Biochemist: The target is HmoA, a bacterial heme-degrading monooxygenase: MIVTVFRSRLKDEGRADYFDLAPQMGALAQTMPGYRSHKVFTAEDGERVVIVEFDDEASQHDWSVNPLHVDAKKQGRANFYAEYSVQVCEVRRESRFKAGGS

The starting binder is a nanobody, numbered sequentially rather than by an antibody scheme: QVQLQESGGGLVQPGGSLRLSCAASGLTLDDFEMGWFRQAPGKEREFVAMIIWRTGTTDYADSVKGRFTISRDNGKNTVYLQMDSLKPEDTAVYYCAALYYGEDEDGGPGLDSSWGQGTQVTVSS

Computed backbone of the complex, before any changes:
């Protein structure tokens, strides 16, 4: 399993575009073969972290080069990201817990 | 689906005050953020203020810092924008916005956004 960790901070300018574009990229990621999940977190200091999970490295690569996703990253750099970084990670161990279905 | 309803817009003199409200329906968890954007005629929609619901952390555009205050009522999923020392340049349609998780068809969380219909604020002498 491959996990992508995308960390970013937004500018004041263009932040409305982020509100529109981020859900669209989440929806696009869900259409990709090998997609498992994604979630966006906003830290207390305003840093945003997006975690996207894929079955394997090939699936994550297809996402990273998807033309709509590439264009969205380009728009973000031009319009609303002050900074960002990307880490592509292989999951070496996993443990899950879910409270019962009540 | 999350629905947002704004209120409190109107006409006010320079130096005056207004309080905007935005009530959200359909939010089921505290894993969301809400806030305010504004759009003057012929301009792009600009960020005004935001609150992260879980922590109460606030953020403001530089142009409104010290004059505007965002706050929340946890019991009602409602945010307020207290606008003080209003200037003619604050004249705009003010939109409530939310960024939140809803359920997708597989029962997993999906990121989504909602916008209110807008409320007019006019600052003129």
């Amino acid at each position: 399993m491959i996990v992508t960790v995308f960390r970013s901070r937004l500018k004041d300018e263009g932040r409305a575009d982020y509100f529109d574009l981020a859900p669209q990229m989440g929806a696009l990621a869900q259409t990709m073969p090998g997609y498992r999940s994604h979630k966006v977190f906003t830290a207390e200091d305003g840093e945003r972290v997006v975690i996207v999970e894929f079955d394997d490295e090939a699936s994550q690569h297809d996402w990273s080069v998807n033309p709509l996703h590439v264009d969205a990253k380009k728009q973000g750099r031009a319009n609303f990201y002050a900074e960002y970084s990307v880490q592509v990670c292989e999951v070496r161990r996993e443990s899950r817990f879910k409270a019962g279905g009540s | 689906q999350v629905q947002l309803q704004e209120s409190g817009g109107g006409l006010v003199q320079p130096g005056g005050s207004l309080r905007l409200s935005c009530a959200a329906s359909g939010l089921t968890l505290d894993d969301f953020e809400m806030g305010w954007f504004r759009q003057a005629p012929g301009k792009e929609r600009e960020f005004v203020a935001m609150i992260i619901w879980r922590t109460g952390t606030t953020d403001y555009a530089d142009s409104v810092k010290g004059r505007f205050t965002i706050s929340r009522d946890n019991g009602k999923n409602t945010v307020y924008l207290q606008m003080d020392s209003l200037k003619p340049e604050d004249t705009a349609v003010y939109y409530c916005a939310a960024l939140y998780y809803g359920e997708d068809e597989d029962g997993g969380p999906g990121l989504d956004s909602s916008w209110g219909q807008g409320t007019q604020v006019t600052v003129s002498s």

Where does it sit?

Structural biologist: Across the target's helix from Arg15 to Pro23 and the neighbouring strands around Lys39, Val40, Thr42 and Arg48, using all three CDR loops and some framework. Every structure and binding change here is computed, not measured. Each round edits the best design so far, which is the reference.

Biochemist: Binder Asp31, in CDR1, forms a salt bridge with target Lys39. Assess whether Asp31 to Thr damages binding.

Structural biologist: It does; predicted binding suffers, and no reliable pose emerges. Threonine is uncharged, so losing the ion pair may be responsible.

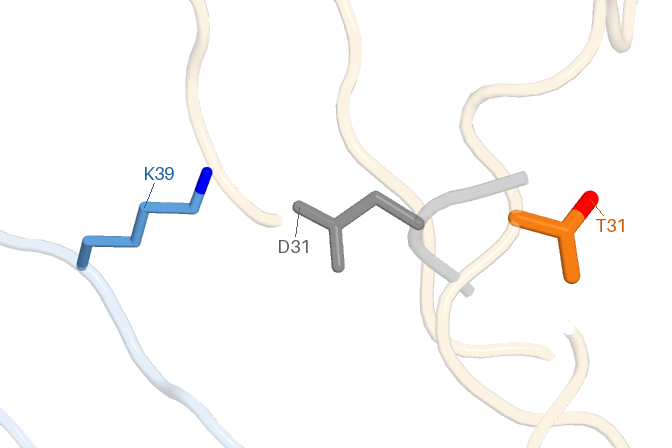
Asp31 to Thr near Lys39, overlaid on the reference pose, with the old side chain gray, the new one orange and target residues blue. Here and below, any dashes link polar atoms that lie close in one sampled model; the text goes by what most predictions agree on, which may be fewer bonds.

Biochemist: Binder Glu33 pairs with target Arg48 and hydrogen-bonds to Thr42. Do Glu33 to Ser and Asp31 to Ala together push affinity up or down?

Structural biologist: Down, in the model, which cannot place this variant dependably. Both acids facing the target's basic residues are gone, and either loss could matter.

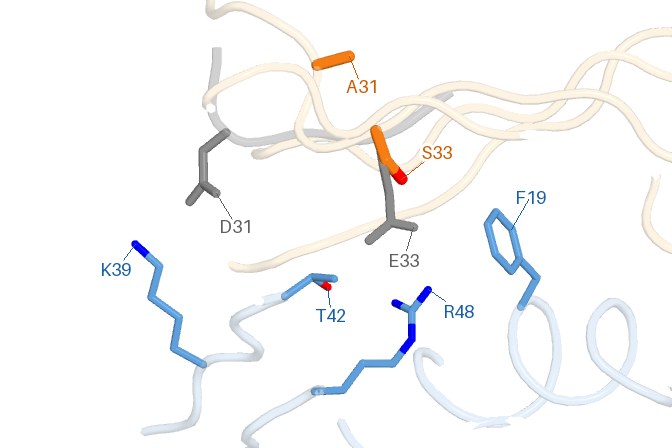
Glu33 to Ser and Asp31 to Ala near Lys39 and Arg48, overlaid on the reference pose.

Biochemist: In CDR3, Asp112 grazes target Pro23, and Ser113 hydrogen-bonds to the target backbone at Phe19. How do Asp112 to Ser and Ser113 to Leu affect the bound state?

Structural biologist: It is predicted to be destabilised, with the pose uncertain. Leucine's side chain cannot hydrogen-bond, a possible cause, though neither replacement is isolated.

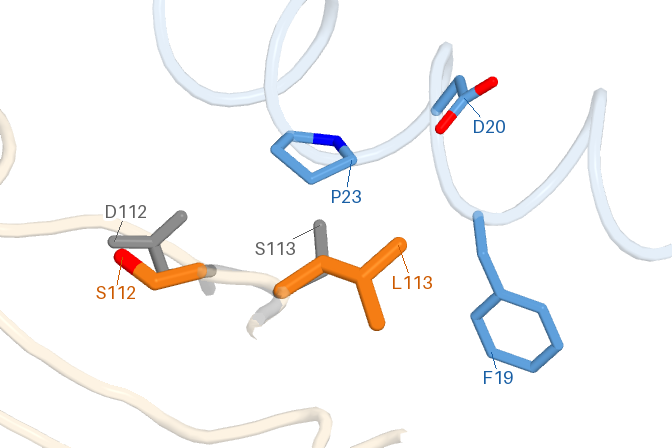
Asp112 to Ser and Ser113 to Leu beside Phe19, Asp20 and Pro23.

Biochemist: Evaluate Glu33 to Arg with Asp112 to Asn, changing the binder residues that meet Arg48 and Pro23.

Structural biologist: The pair is predicted to underperform the reference and yields no trustworthy complex. I suspect repulsion between the new arginine and target Arg48.

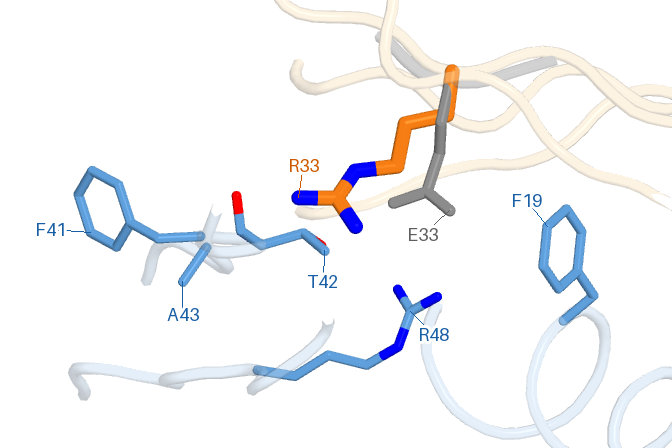
Glu33 to Arg near Thr42 and Arg48, overlaid on the reference pose.

Biochemist: Tyr101, in CDR3, lies against target Lys39 and Val40 and hydrogen-bonds to the Val40 backbone. Tell me what Tyr101 to Trp does to affinity.

Structural biologist: It leaves predicted affinity about unchanged, so tyrosine stays. The larger ring also reaches His38 but loses the hydrogen bond, perhaps an even trade.

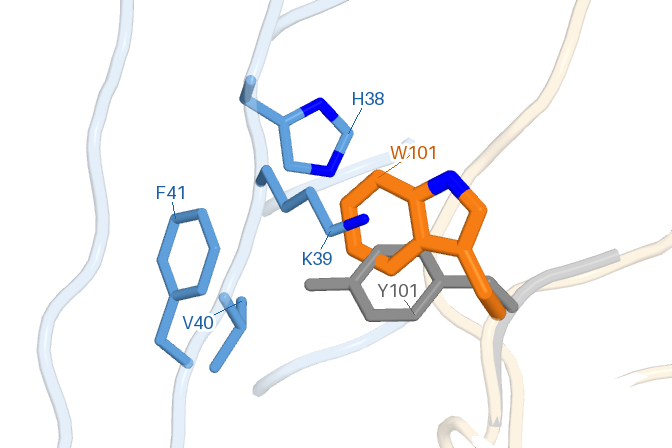
Tyr101 to Trp against His38, Lys39 and Val40.

Biochemist: Back to Ser113 and its bond to the target's Phe19 backbone. Does Ser113 to Asp damage binding?

Structural biologist: It does; computed binding suffers, and the placement is unreliable. An acid close to target Asp20 would plausibly be repelled.

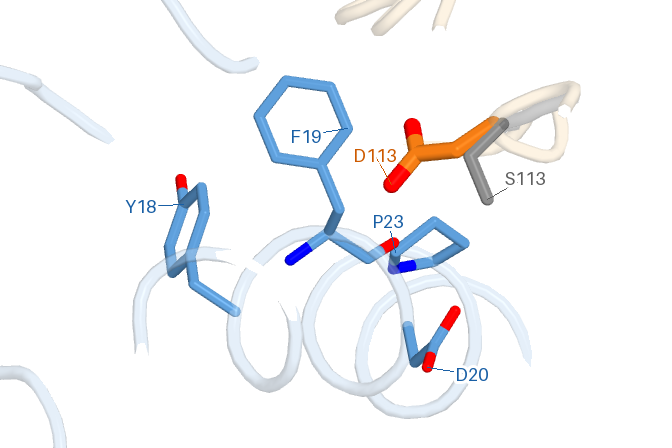
Ser113 to Asp near Phe19 and Asp20, overlaid on the reference pose.

Biochemist: Binder Leu111 rests on target Ala22 and Pro23. I'd welcome your opinion on Leu111 to Val, combined with Ser113 to Asn beside Phe19.

Structural biologist: Predicted affinity goes down, without a convincing pose. Valine may be too short to cover that patch, but the two effects cannot be separated.

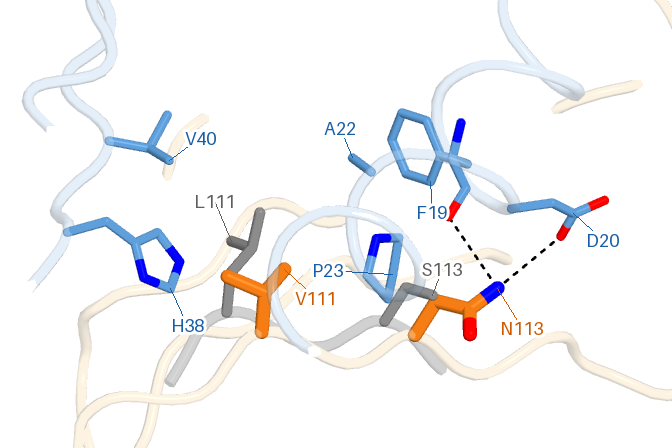
Leu111 to Val and Ser113 to Asn near Phe19, Ala22 and Pro23.

Biochemist: Thr57, in CDR2, touches target Glu44. How would you characterise the impact of Thr57 to Tyr?

Structural biologist: The modelled bound state is stabilised, and this becomes the reference. Tyrosine spreads over target Glu44, Asp45 and Gly46 and hydrogen-bonds to the Asp45 backbone; that broader coverage probably explains the gain. Binder Thr55 now meets Glu44 too, while Glu33 gives up its Thr42 bond and leans on Phe19.

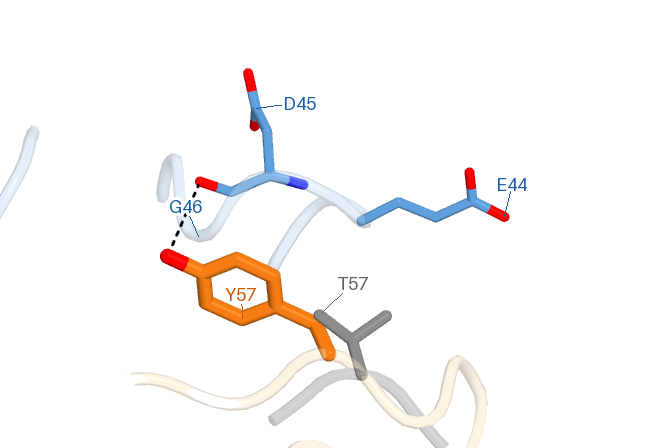
Thr57 to Tyr along Glu44, Asp45 and Gly46.

Biochemist: Binder Asp112 only brushes target Pro23. Evaluate Asp112 to Arg.

Structural biologist: It is expected to outperform the reference and is kept. Arginine hardly reaches Pro23 either, so contacts don't explain it. Positive charge might suit a target helix carrying Asp17 and Asp20.

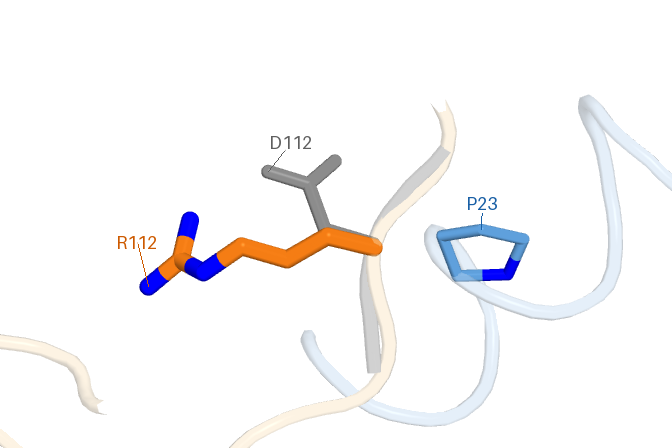
Asp112 to Arg near Pro23.

Biochemist: Binder Tyr101 now lies on target Lys39, and Gly110 skims Gln30. What do Tyr101 to Trp and Gly110 to Tyr do to affinity?

Structural biologist: They lower it, by prediction. Tryptophan again covers His38, Lys39 and Val40, while Tyr110 gains no real grip on Gln30. Tryptophan was neutral earlier, so I tentatively suspect the loss of glycine's flexibility.

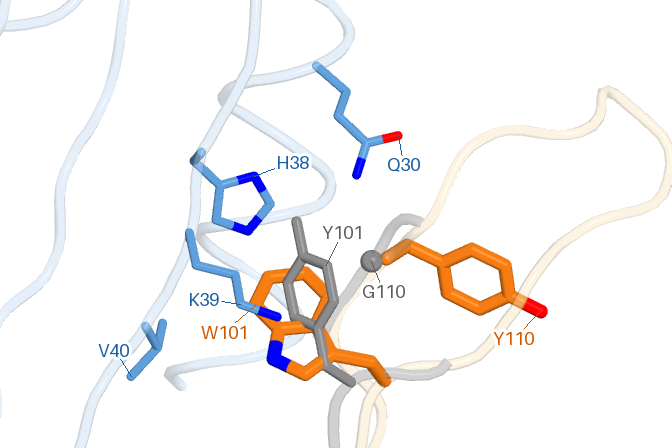
Tyr101 to Trp and Gly110 to Tyr near Gln30, His38, Lys39 and Val40.

Biochemist: Leu99, in CDR3, sits against target Tyr18, Phe19 and Pro23. Assess whether Leu99 to Ile, with Ser113 to Asp at the Phe19 backbone, damages binding.

Structural biologist: It does; predicted binding suffers badly, and no credible pose remains. Asp113 was already unfavourable alone, and isoleucine's branching near the backbone may also spoil the hydrophobic fit.

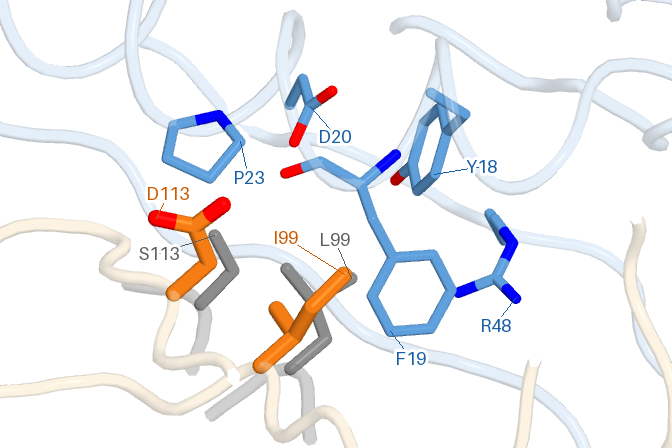
Leu99 to Ile and Ser113 to Asp around Tyr18, Phe19, Asp20 and Pro23.

Biochemist: Binder Asp59 pairs with target Arg15 but lies near Asp12; Tyr101 meets Lys39, and Gly110 skims Gln30. Do Asp59 to Glu, Tyr101 to Lys and Gly110 to Asp push affinity up or down?

Structural biologist: Neither direction, the model suggests, so none is kept. Glu59 retains Arg15 and escapes Asp12. Lys101 and Asp110 both hydrogen-bond to the Val40 backbone, and Asp110 touches His38. Binder Asp31 loses its bridge to Lys39, however, so gains and losses may cancel.

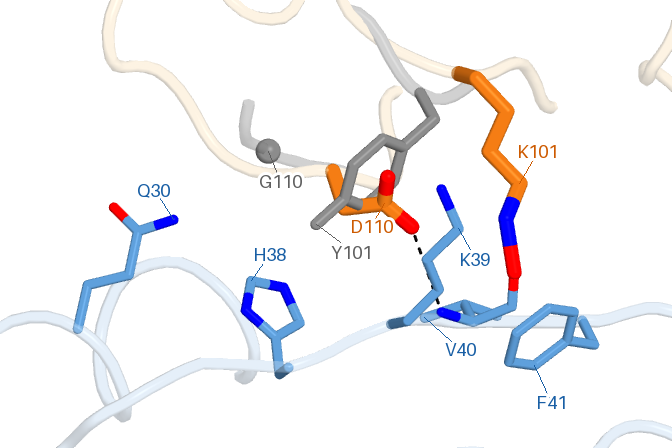
Tyr101 to Lys and Gly110 to Asp near His38, Lys39 and Val40.

Biochemist: Leu111 still covers target Ala22 and Pro23. How does Leu111 to Tyr affect the bound state?

Structural biologist: It is computed to be essentially unaltered, and leucine stays. Tyrosine holds those contacts and adds His38 and Val40, so there seems to be room for bulk but little reward.

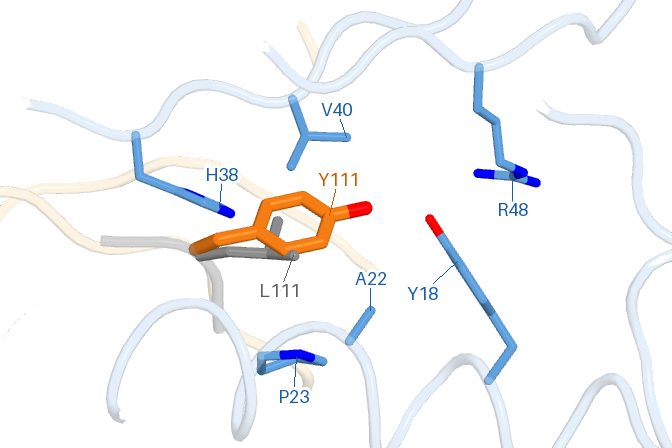
Leu111 to Tyr among Ala22, Pro23, His38 and Val40.

Biochemist: Binder Met50 lightly touches target Arg15 and Arg48, Ala98 grazes Phe19, and Ser113 bonds to its backbone. Evaluate Met50 to Phe, Ala98 to Pro and Ser113 to Arg.

Structural biologist: They are predicted to fall far below the reference, with no dependable pose. Proline could distort the base of CDR3, and either larger side chain could crowd the interface.

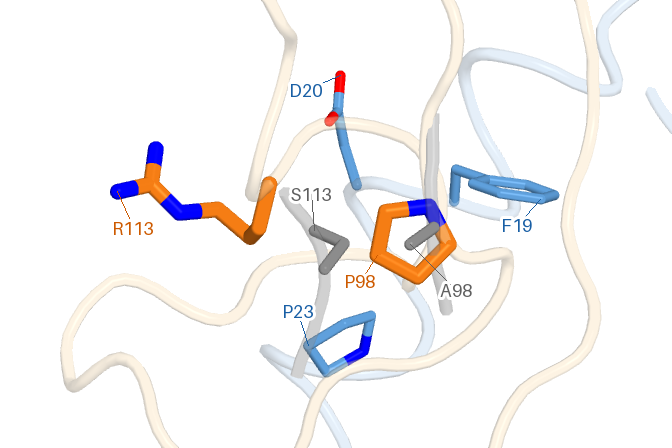
Ala98 to Pro and Ser113 to Arg near Phe19, Asp20 and Pro23, overlaid on the reference pose.

Biochemist: Binder Ile52 contacts target Thr42, Gly108 has no lasting partner, and Pro109 just reaches Gln30. Tell me what Ile52 to Val, Gly108 to Thr and Pro109 to Trp do to affinity.

Structural biologist: They raise predicted affinity, and all are carried forward. Val52 keeps Thr42, Thr108 brushes Gln30, and Trp109 makes a backbone hydrogen bond with Gln30. That bond may help, though the credit belongs to the set.

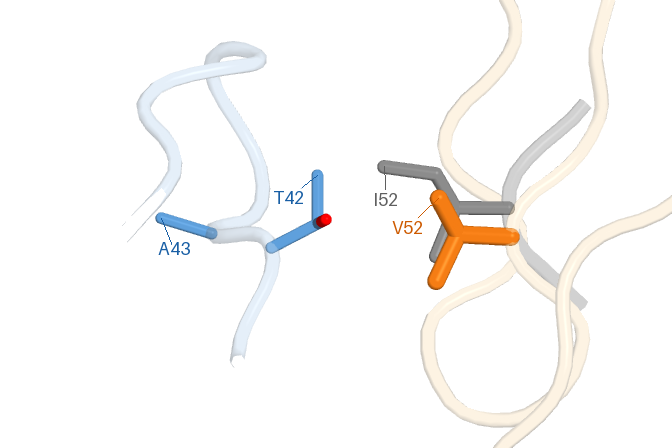
Ile52 to Val beside Thr42 and Ala43.

Biochemist: Binder Thr58 makes no consistent contact, and Ser113 still bonds to the Phe19 backbone. Do Thr58 to Ile and Ser113 to Asn damage binding?

Structural biologist: They don't; modelled binding improves, and both join the reference. Ile58 stays off the target. Asn113 preserves the backbone bond, nestles against Phe19 and Pro23, and hydrogen-bonds to Asp20, which suits a neutral amide. It is the likelier contributor, though not isolated. Its earlier setback may reflect Val111 or the different background.

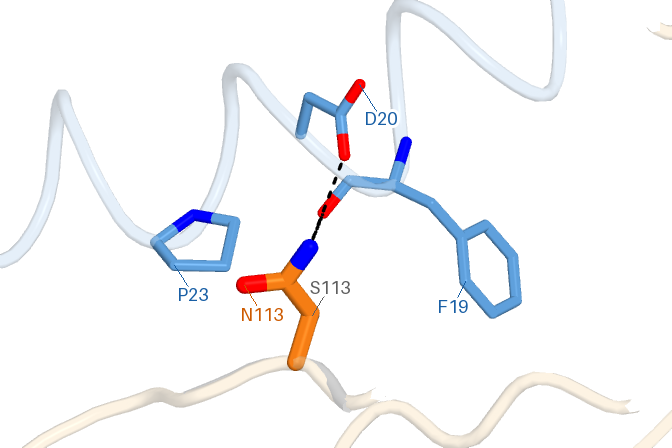
Ser113 to Asn beside Phe19, Asp20 and Pro23.

Biochemist: Binder Asp31 pairs with target Lys39, Tyr57 covers Glu44 to Gly46, and Arg112 grazes Pro23. Which way do Asp31 to Glu, Tyr57 to Trp and Arg112 to Lys push affinity?

Structural biologist: Neither way appreciably, by prediction, so the reference stands. Each keeps its contacts, presumably because acid, aromatic and base are replaced in kind.

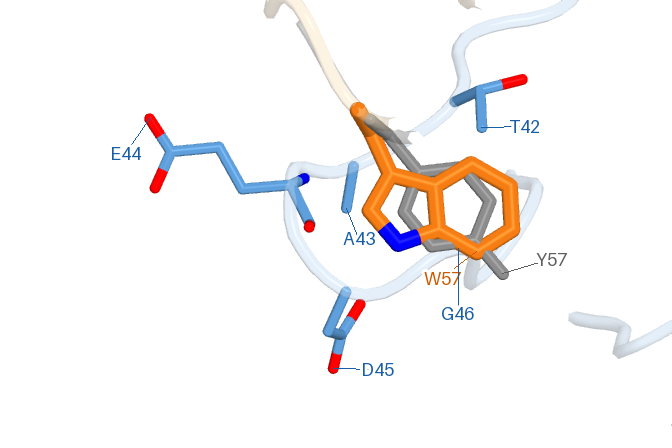
Tyr57 to Trp along Glu44, Asp45 and Gly46.

Biochemist: Leu29, in CDR1, has no stable target contact, while Tyr101 touches Lys39 and bonds to the Val40 backbone. Characterise the impact of Leu29 to Asn with Tyr101 to Gln.

Structural biologist: The predicted bound state is stabilised, and both are adopted. Asn29 remains out of contact, and Gln101 keeps the backbone bond while resting on Val40. Binder Trp109 now meets Lys39, and Leu99 meets Tyr18. The slimmer glutamine may let CDR3 settle better, although Asn29 could act indirectly.

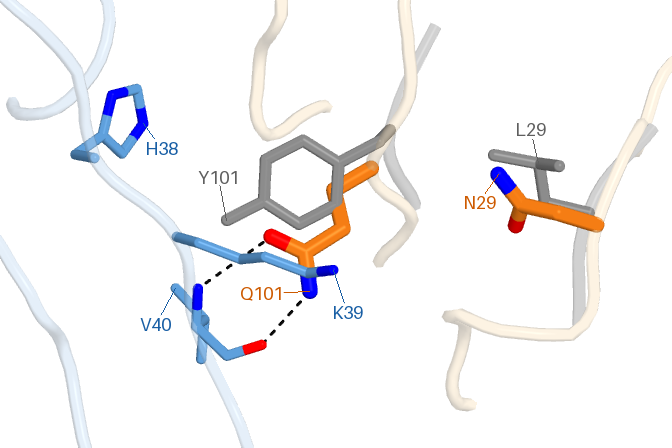
Leu29 to Asn and Tyr101 to Gln, with target His38, Lys39 and Val40.

Biochemist: Binder Glu33 leans on target Phe19 and pairs with Arg48. Evaluate Glu33 to Gly.

Structural biologist: It is predicted to underperform the reference by a wide margin. Glycine makes neither contact; binder Phe47 also loses Asp12 and Leu99 loses Tyr18, though Trp109 gains His38. With the serine and arginine variants, this suggests the salt bridge is an anchor.

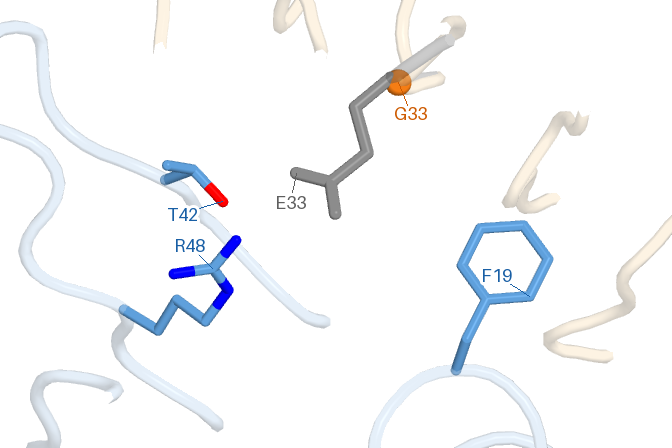
Glu33 to Gly near Phe19, Thr42 and Arg48.

Biochemist: Which design comes out best overall?

Structural biologist: The one carrying Asn29, Val52, Tyr57, Ile58, Gln101, Thr108, Trp109, Arg112 and Asn113. It has a confident modelled interface and is predicted to bind far better than the start: QVQLQESGGGLVQPGGSLRLSCAASGLTNDDFEMGWFRQAPGKEREFVAMIVWRTGYIDYADSVKGRFTISRDNGKNTVYLQMDSLKPEDTAVYYCAALYQGEDEDGTWGLRNSWGQGTQVTVSS

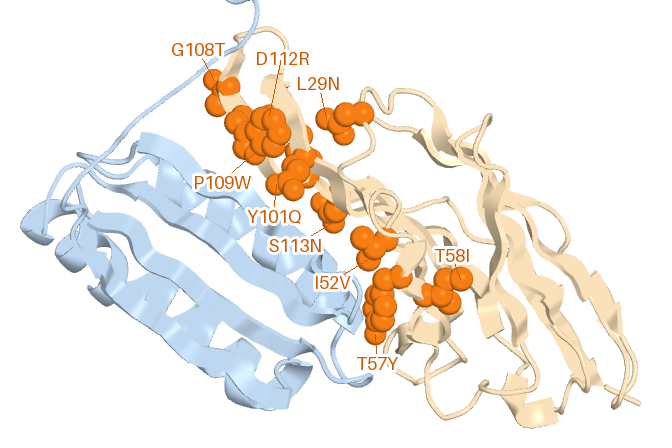
The final complex, with the target pale blue, the binder pale orange and side chains that differ from the start as orange spheres.

Biochemist: So what does this target want from a binder?

Structural biologist: The predictions favour hydrophobic cover on its helix, flanked by acids. Binder Phe37, Ala97 and Leu99 surround target Phe19, Leu111 covers Ala22 and Pro23, and Trp115 touches Ala16 and bonds to Asp20. Glu33 pairs with target Arg48 and Asp59 with Arg15. An acid at binder position 31 also looks safer, although its Lys39 bridge is absent from the final model.

They also favour an aromatic at binder position 57 over the target's Glu44 to Gly46 turn, a compact, neutral hydrogen-bonding residue at 113, and a positive charge at 112. Gln101 bonding to the Val40 backbone and Trp109 reaching Gln30, His38 and Lys39 look useful, though each arrived with other replacements.

Avoid removing or reversing the charge of Glu33, or putting an acid at 113. Bulky residues at 113 and a shorter one at 111 are suspect, on evidence from combined replacements only, and simply enlarging 101 or 111 brings no predicted gain.